# Reading the interface between an antibody Fv and ribosomal protein bS6

The starting design is an antibody Fv that sits with its heavy-chain loops across a strand surface and a neighboring loop of its target, while both of its chains meet an acidic helical stretch. The target is bS6, a protein of the small ribosomal subunit, from Alphaproteobacteria.

Target sequence: MALYEHVFLARQDIAPQQVDELLKTYKNVIESHGGKVERTENWGLRSLAYRIRKNRKAHYVLINIDAPAAAIAEMERQMRINEDILRYITIRVEKHEKEQSAMLSRPDRDDFPGKDEERPRPSRRQYEDVVEGGVE

Starting design: VH: EVQLVESGGGLVQPGGSLRLSCAASGFNFGIHNMNWVRQAPGKGLEWVGQILNAFFDYTTHYAESVKGRFTISRDDSKNSLYLQMNSLKTEDTAVYYCARDALFIPFSLAYWGQGTTVTVSS VL: DIVMTQTPLSLSVTPGQPASISCKSSQSLLGDDGKEKLNWVLQKPGQSPQRLIYEASNRASGVPDRFSGSGSGTDFTLKISRVEAEDVGVYYCMQSLELITFGQGTKLEIK

Here is the predicted structure of the unmutated complex.
Amino acid sequence: MALYEHVFLARQDIAPQQVDELLKTYKNVIESHGGKVERTENWGLRSLAYRIRKNRKAHYVLINIDAPAAAIAEMERQMRINEDILRYITIRVEKHEKEQSAMLSRPDRDDFPGKDEERPRPSRRQYEDVVEGGVE
Amino acid sequence: EVQLVESGGGLVQPGGSLRLSCAASGFNFGIHNMNWVRQAPGKGLEWVGQILNAFFDYTTHYAESVKGRFTISRDDSKNSLYLQMNSLKTEDTAVYYCARDALFIPFSLAYWGQGTTVTVSS
Amino acid sequence: DIVMTQTPLSLSVTPGQPASISCKSSQSLLGDDGKEKLNWVLQKPGQSPQRLIYEASNRASGVPDRFSGSGSGTDFTLKISRVEAEDVGVYYCMQSLELITFGQGTKLEIK
């Protein structure tokens, strides 16, 4: 059992509902192989620094996983044969940051221009209007 | 909070080698493209090079002034970026910064470390 | 190689007054995506650089709205509508169309 942060990129022309189906599929693969998905974040359709298989954008999805290595290997094997998956990265970590998404959203707000801000995004939640992380 | 901390700077003779490190925390390091930028004493900023993330096979790019002498690498499992500097010249004397691109905006240099000083002199 | 030229190289401003810095590139910075690949960076005394403006006119998070960027093609401008004491430092324009090139920097001081 180990902790992993996983990010996959799905091709730009699938609908948000299809991204949700991909998430469900891979969560089930992890859980059926003795793992647990601690958290998922759908970052929405975002630009790529370079094209991948003619895509200029991709759906970015984060998955925090606590699982045996075999579960990760099977999930990745299924991703490699799924035409909707462009790329993925899996990184072993010492702990999942429970507030990582909030920190990513807050200090990197400019990093996610046009991020899907479904309602409710009131956040912090919001309070930190932090106009600071960066400089203005 | 995003933090980038450079280390490994020091005094080295011309022709020597030095390896710089940049430790990252507070963000998902593995999905970001990373850069090295330097600033010679009393001078402006000069971009040194870039390494892309695993989505792009860790492709690297270098400024002409360092091409063939410097090598950028990263270890995503350790949240670390490296700069191997070989065949150092006195004009390589500078403060070296690591900088992270905004996630979706290439070459944007959105976050910077505090820098580490390299001095190349006889 | 894209050459970036800033003017002026030094600027002294009375607090509360506006300031303007020009940046010219040796070629157009308009990317294939329709975005200007021009950025502004500030280095305050004793500090590391920090991003102010990206894509010519978008303020980075935390940047006060007294800073504004404008321009297109080869001619770009950073304006500070009312200079404050905390704005002192060196301002660099930076192209990101073909790798990265910085301008020479403009030192802003308070009179």

Residues are numbered sequentially along each chain, not by an antibody numbering scheme. Heavy-chain I31 and F55 cover a largely hydrophobic patch on the target's strands, including V7, L9, W43 and I89. Heavy-chain F56 lies along the target loop from L48 to I52. At the acidic stretch, heavy-chain R100 forms salt bridges with target D108 and D111, and light-chain R51 pairs with target D110.

All structures and binding effects here are a prediction model's estimates, plausible but unmeasured. Each variant is made from, and compared with, the best design so far, called the parent sequence.

## 1. What does heavy-chain A102→K do?

It is predicted to weaken binding greatly, so the parent sequence stays. The small CDR-H3 alanine rests against target D111, and with lysine there the model cannot place the antibody reliably. A positive charge looks well suited to an acidic neighbor, but there may be no room for so long a side chain.

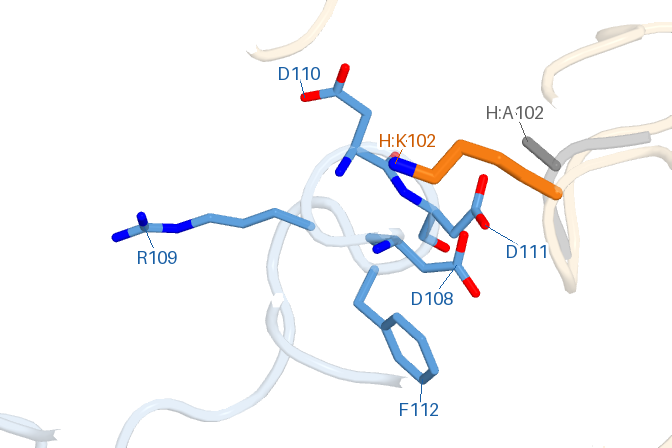
Heavy-chain A102→K is overlaid on the earlier pose near target D108 to F112, with the old side chain gray, the new one orange and target residues blue. Throughout, dashed lines are the polar contacts of just the one model drawn; the description keeps to bonds found in a majority of the models.

## 2. How does heavy-chain P106→V fare?

The mutation is predicted to be harmless, but it brings no gain and is not kept. This CDR-H3 proline touches target A49, and valine reaches Y50 as well. As the antibody shifts, light-chain Y54 gains a hydrogen bond to the backbone of target D110, while heavy-chain R100 and L103 lose their contacts with target D111. The gains and losses may cancel.

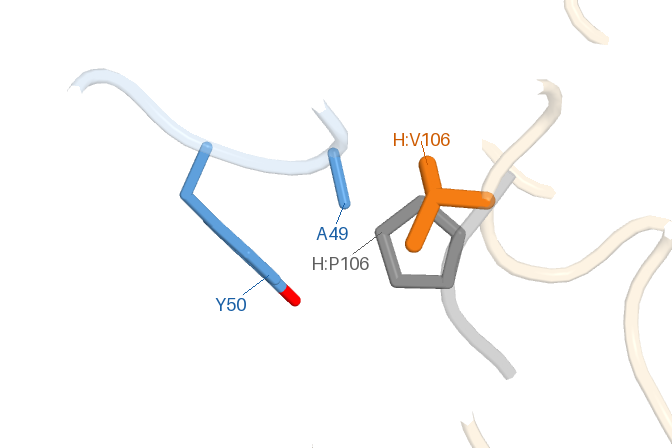
Heavy-chain P106→V is shown beside target A49 and Y50.

## 3. What follows from heavy-chain G30→D + Y111→N?

This variant is far less likely to bind, by the model, and is dropped with no dependable pose. In the parent sequence, heavy-chain G30 in CDR-H1 grazes target I89 and I91. Heavy-chain Y111 in CDR-H3 lies against target D108 and hydrogen-bonds to the backbone of P107. Placing a charge beside the isoleucines could be costly, as could losing the aromatic ring, and the pair does not separate these effects.

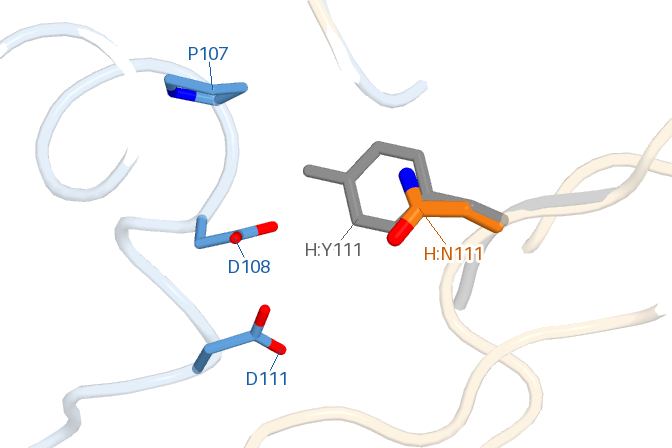
Heavy-chain Y111→N is overlaid on the earlier pose beside target P107, D108 and D111.

## 4. What happens with heavy-chain A54→K + light-chain Y54→F?

Together they are predicted to strengthen binding, and both enter the parent sequence. The CDR-H2 lysine touches target I89 as alanine did, perhaps through its hydrocarbon stem. In the light-chain framework, tyrosine only skims target D110, whereas phenylalanine, lacking the hydroxyl, settles against it.

The pose shifts, bringing heavy-chain Y111 against target P107 and taking heavy-chain R100 and L103 away from target D111. Neither mutation can be credited alone.

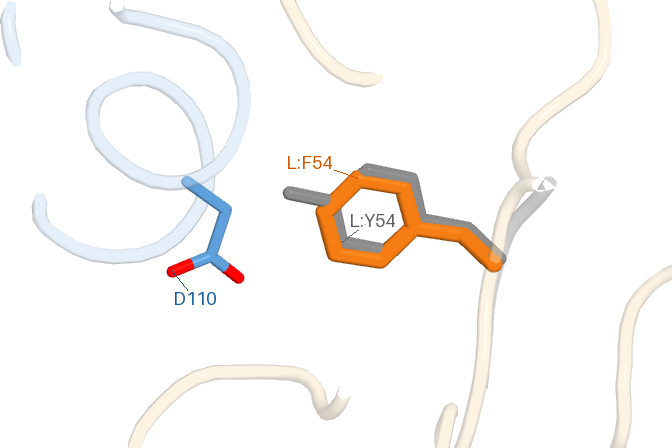
Light-chain Y54→F is shown at target D110, with the old binder overlaid on the new pose.

## 5. What is the effect of heavy-chain G30→A?

It is predicted to be helpful and is carried forward. Glycine makes only glancing contact with target I89, while alanine's methyl group meets I91. Elsewhere, light-chain R51 fits more closely against target D110. A small nonpolar group plausibly suits this edge of the hydrophobic patch, and replacing glycine may also steady CDR-H1.

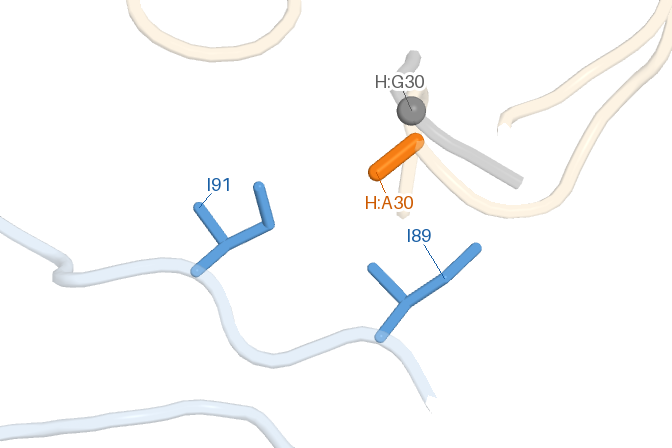
Heavy-chain G30→A is shown next to target I89 and I91.

## 6. How does heavy-chain L52→I + Y111→T compare?

The pair is predicted to be very harmful and is set aside. Isoleucine in CDR-H2 keeps leucine's contact with target Y50, but threonine has no lasting contact where tyrosine lay against target D108. The antibody moves, breaking the backbone hydrogen bond from heavy-chain F55 to target R87, the contact of heavy-chain H61 with target Y50, and the salt bridge from heavy-chain R100 to target D108.

As in variant 3, a large setback accompanies the loss of heavy-chain Y111. That suggests its ring matters, though a second mutation is present each time.

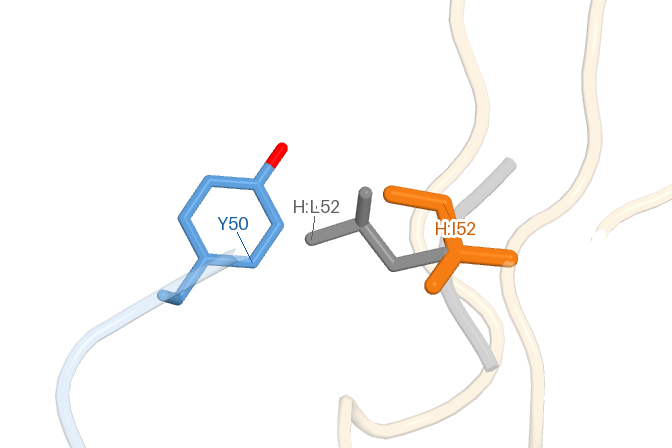
Heavy-chain L52→I is shown beside target Y50.

## 7. What comes of heavy-chain F27→V + light-chain S61→N?

Predicted binding is about the same, and neither mutation is kept. In CDR-H1, phenylalanine's faint contact with target M103 gives way to valine resting on target E97. In CDR-L2, serine's backbone hydrogen bond to target D110 disappears, and asparagine only brushes R106, P107, D108 and D110. Either that bond contributes little or the new heavy-chain contact offsets its loss.

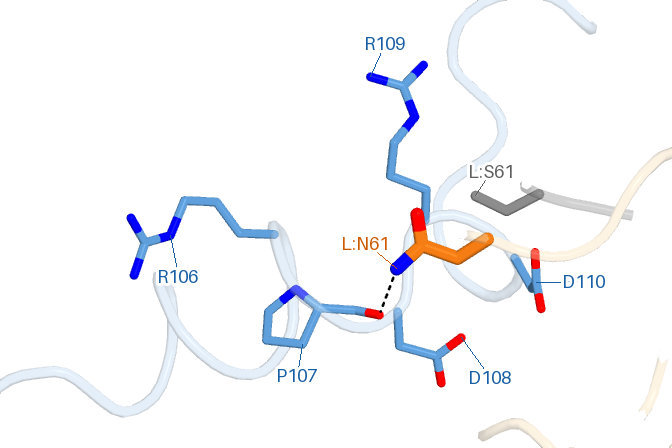
Light-chain S61→N is shown along target residues R106 to D110.

## 8. What does heavy-chain G26→N do?

It is predicted to be harmless but no help, so glycine stays. Neither residue holds a consistent contact with the target from this CDR-H1 position, which probably explains why adding a polar side chain makes so little difference.

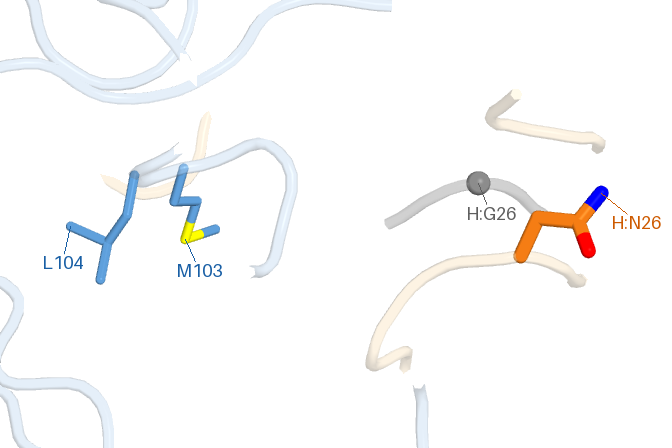
Heavy-chain G26→N is shown with target M103 and L104.

## 9. How does heavy-chain F55→K fare?

By the model, the variant is much less likely to bind, and it is rejected. This CDR-H2 phenylalanine nestles among target V7, L9, R87, Y88 and I89, with a backbone hydrogen bond to R87. With lysine, no trustworthy arrangement emerges. The likely reason is that a flexible, charged chain cannot replace a flat ring on a hydrophobic surface, especially beside a positive arginine.

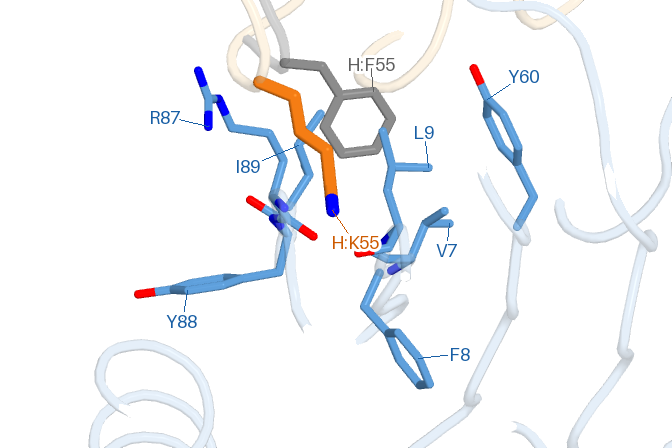
Heavy-chain F55→K is overlaid on the earlier pose among target V7, L9, R87, Y88 and I89.

## 10. What happens with heavy-chain I31→R + light-chain S61→I?

These mutations are predicted to weaken binding sharply and are not kept. In the parent sequence, heavy-chain I31 sits against target V7 and W43, and light-chain S61 makes its backbone hydrogen bond to target D110. The variant's placement is too uncertain to read contacts from. Suspicion falls on the large, charged arginine at a hydrophobic site, since variant 7 tolerates losing the serine, but the light-chain isoleucine could also contribute.

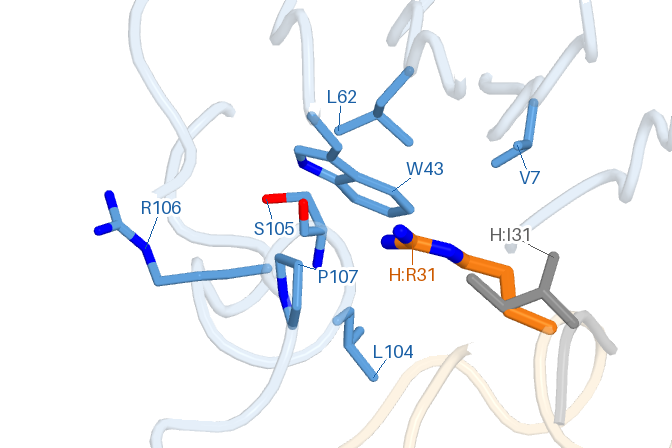
Heavy-chain I31→R is overlaid on the earlier pose near target V7, W43, L62 and L104 to P107.

## 11. What is the effect of heavy-chain F56→Y?

This variant is more likely to bind, by the model, and becomes the parent sequence. The CDR-H2 ring keeps its contacts with target L48, A49, Y50 and I52, and tyrosine adds a hydrogen bond to the backbone of A49. Loops often leave backbone groups available for bonding, so the hydroxyl seems to add a polar anchor at no cost in packing.

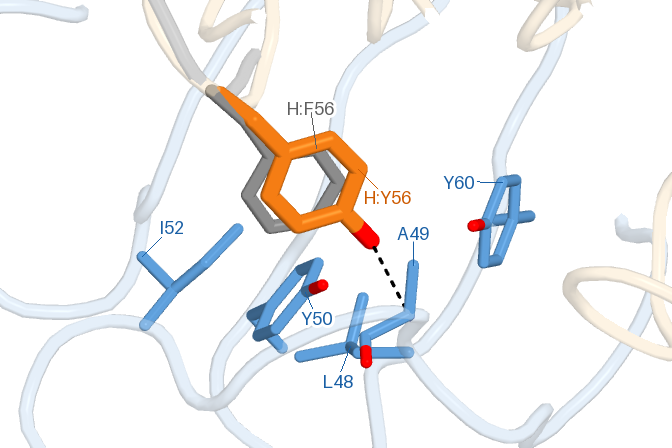
Heavy-chain F56→Y is shown with target L48, A49, Y50 and I52, with the old binder overlaid on the new pose.

## 12. What follows from heavy-chain N28→M + H32→F?

The model finds binding about as likely as before, and the parent sequence stands. In CDR-H1, asparagine's hydrogen bond to target E5 is exchanged for methionine lying across E5, V7 and I91. Phenylalanine presses on target D108, which histidine scarcely reaches, and the pose shifts. The added packing may only repay the lost polar contact.

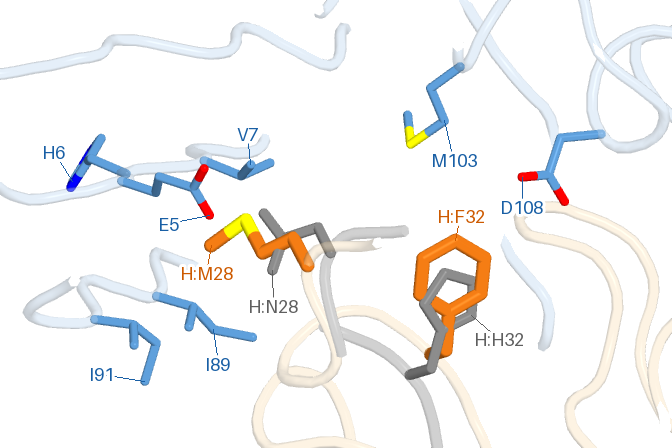
Heavy-chain N28→M + H32→F is shown with target E5, V7, I91 and D108.

## 13. How does heavy-chain A30→G + K54→Y compare?

The combination is predicted to be harmful and is dropped. In the current parent sequence, heavy-chain A30 lightly touches target I89 and I91, and glycine retains only the light touch on I89. Tyrosine contacts target I89, as lysine does. These small differences explain little. Undoing the helpful mutation of variant 5 is a plausible cause, although the tyrosine's share is unknown.

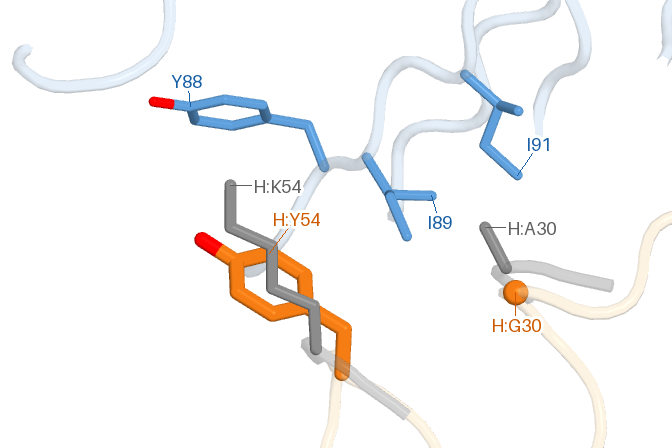
Heavy-chain A30→G + K54→Y is shown beside target Y88, I89 and I91.

## 14. What comes of heavy-chain N53→E?

It is predicted to weaken binding severely, so asparagine stays. That CDR-H2 residue rests on target I89, whereas glutamate forms a salt bridge with target R87 and the antibody adopts a different pose. A salt bridge looks attractive in isolation, but this one apparently comes at the expense of a better overall fit.

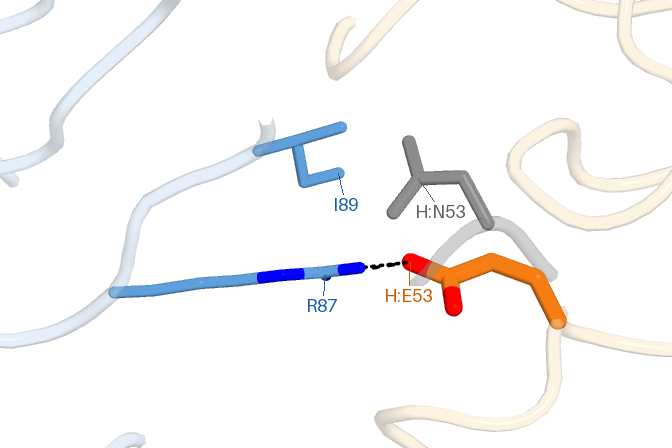
Heavy-chain N53→E is shown with target R87 and I89.

## 15. What does light-chain N58→L do?

Predicted binding is essentially unchanged, and the mutation is not carried forward. The CDR-L2 asparagine has no stable contact with the target, and leucine just grazes target E117 in a shifted pose. The position appears peripheral.

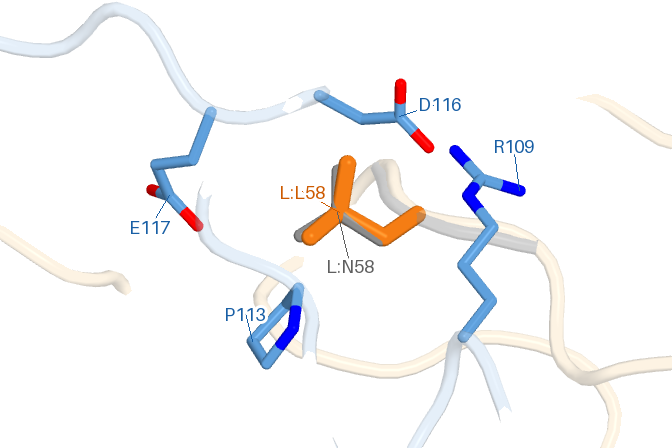
Light-chain N58→L is shown near target R109, P113, D116 and E117, with the old binder overlaid on the new pose.

## The best design and what the target favors

Variant 11 is the best overall. It carries heavy-chain G30→A + A54→K + F56→Y and light-chain Y54→F. By the model, it is far more likely to bind than the starting design, and its interface is predicted with confidence.

Final design: VH: EVQLVESGGGLVQPGGSLRLSCAASGFNFAIHNMNWVRQAPGKGLEWVGQILNKFYDYTTHYAESVKGRFTISRDDSKNSLYLQMNSLKTEDTAVYYCARDALFIPFSLAYWGQGTTVTVSS VL: DIVMTQTPLSLSVTPGQPASISCKSSQSLLGDDGKEKLNWVLQKPGQSPQRLIFEASNRASGVPDRFSGSGSGTDFTLKISRVEAEDVGVYYCMQSLELITFGQGTKLEIK

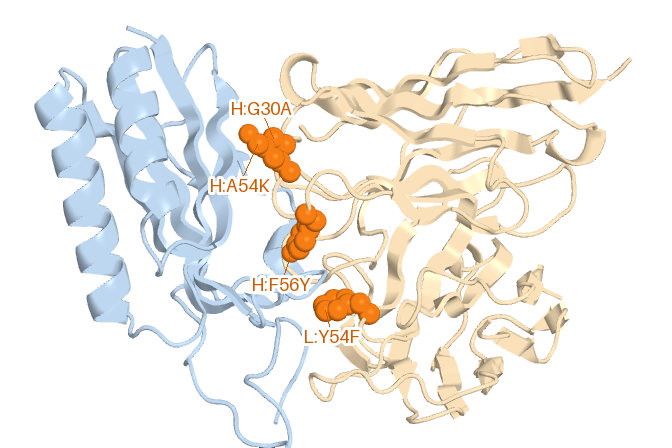
The whole final complex is shown with the target pale blue, the binder pale orange and the side chains that differ from the start as orange spheres.

On the target's strands, the predictions favor nonpolar cover: an aromatic ring at heavy-chain 55, a small alanine at heavy-chain 30 and probably an aliphatic residue at heavy-chain 31. Heavy-chain K54 is accommodated beside target I89, though its benefit is seen only together with light-chain F54.

Along the target loop from L48 to I52, they favor tyrosine at heavy-chain 56, which both packs and hydrogen-bonds. Heavy-chain L52, H61, P106 and F107 support that contact, while heavy-chain F104, never varied, spans target W43, R46, Y60, D111 and F112.

At the acidic stretch, the favored design pairs heavy-chain R100 with target D108 and light-chain R51 with target D110. It has light-chain F54 alongside and retains the aromatic heavy-chain Y111.

The predictions argue against lysine at heavy-chain 55 or 102 and glutamate at heavy-chain 53. With less certainty, because the mutations come in pairs, they also disfavor charge at heavy-chain 30 or 31 and small polar residues at heavy-chain 111. Overall, they favor modest additions that preserve the existing packing over new charges at closely fitted sites, even when an opposite charge lies nearby.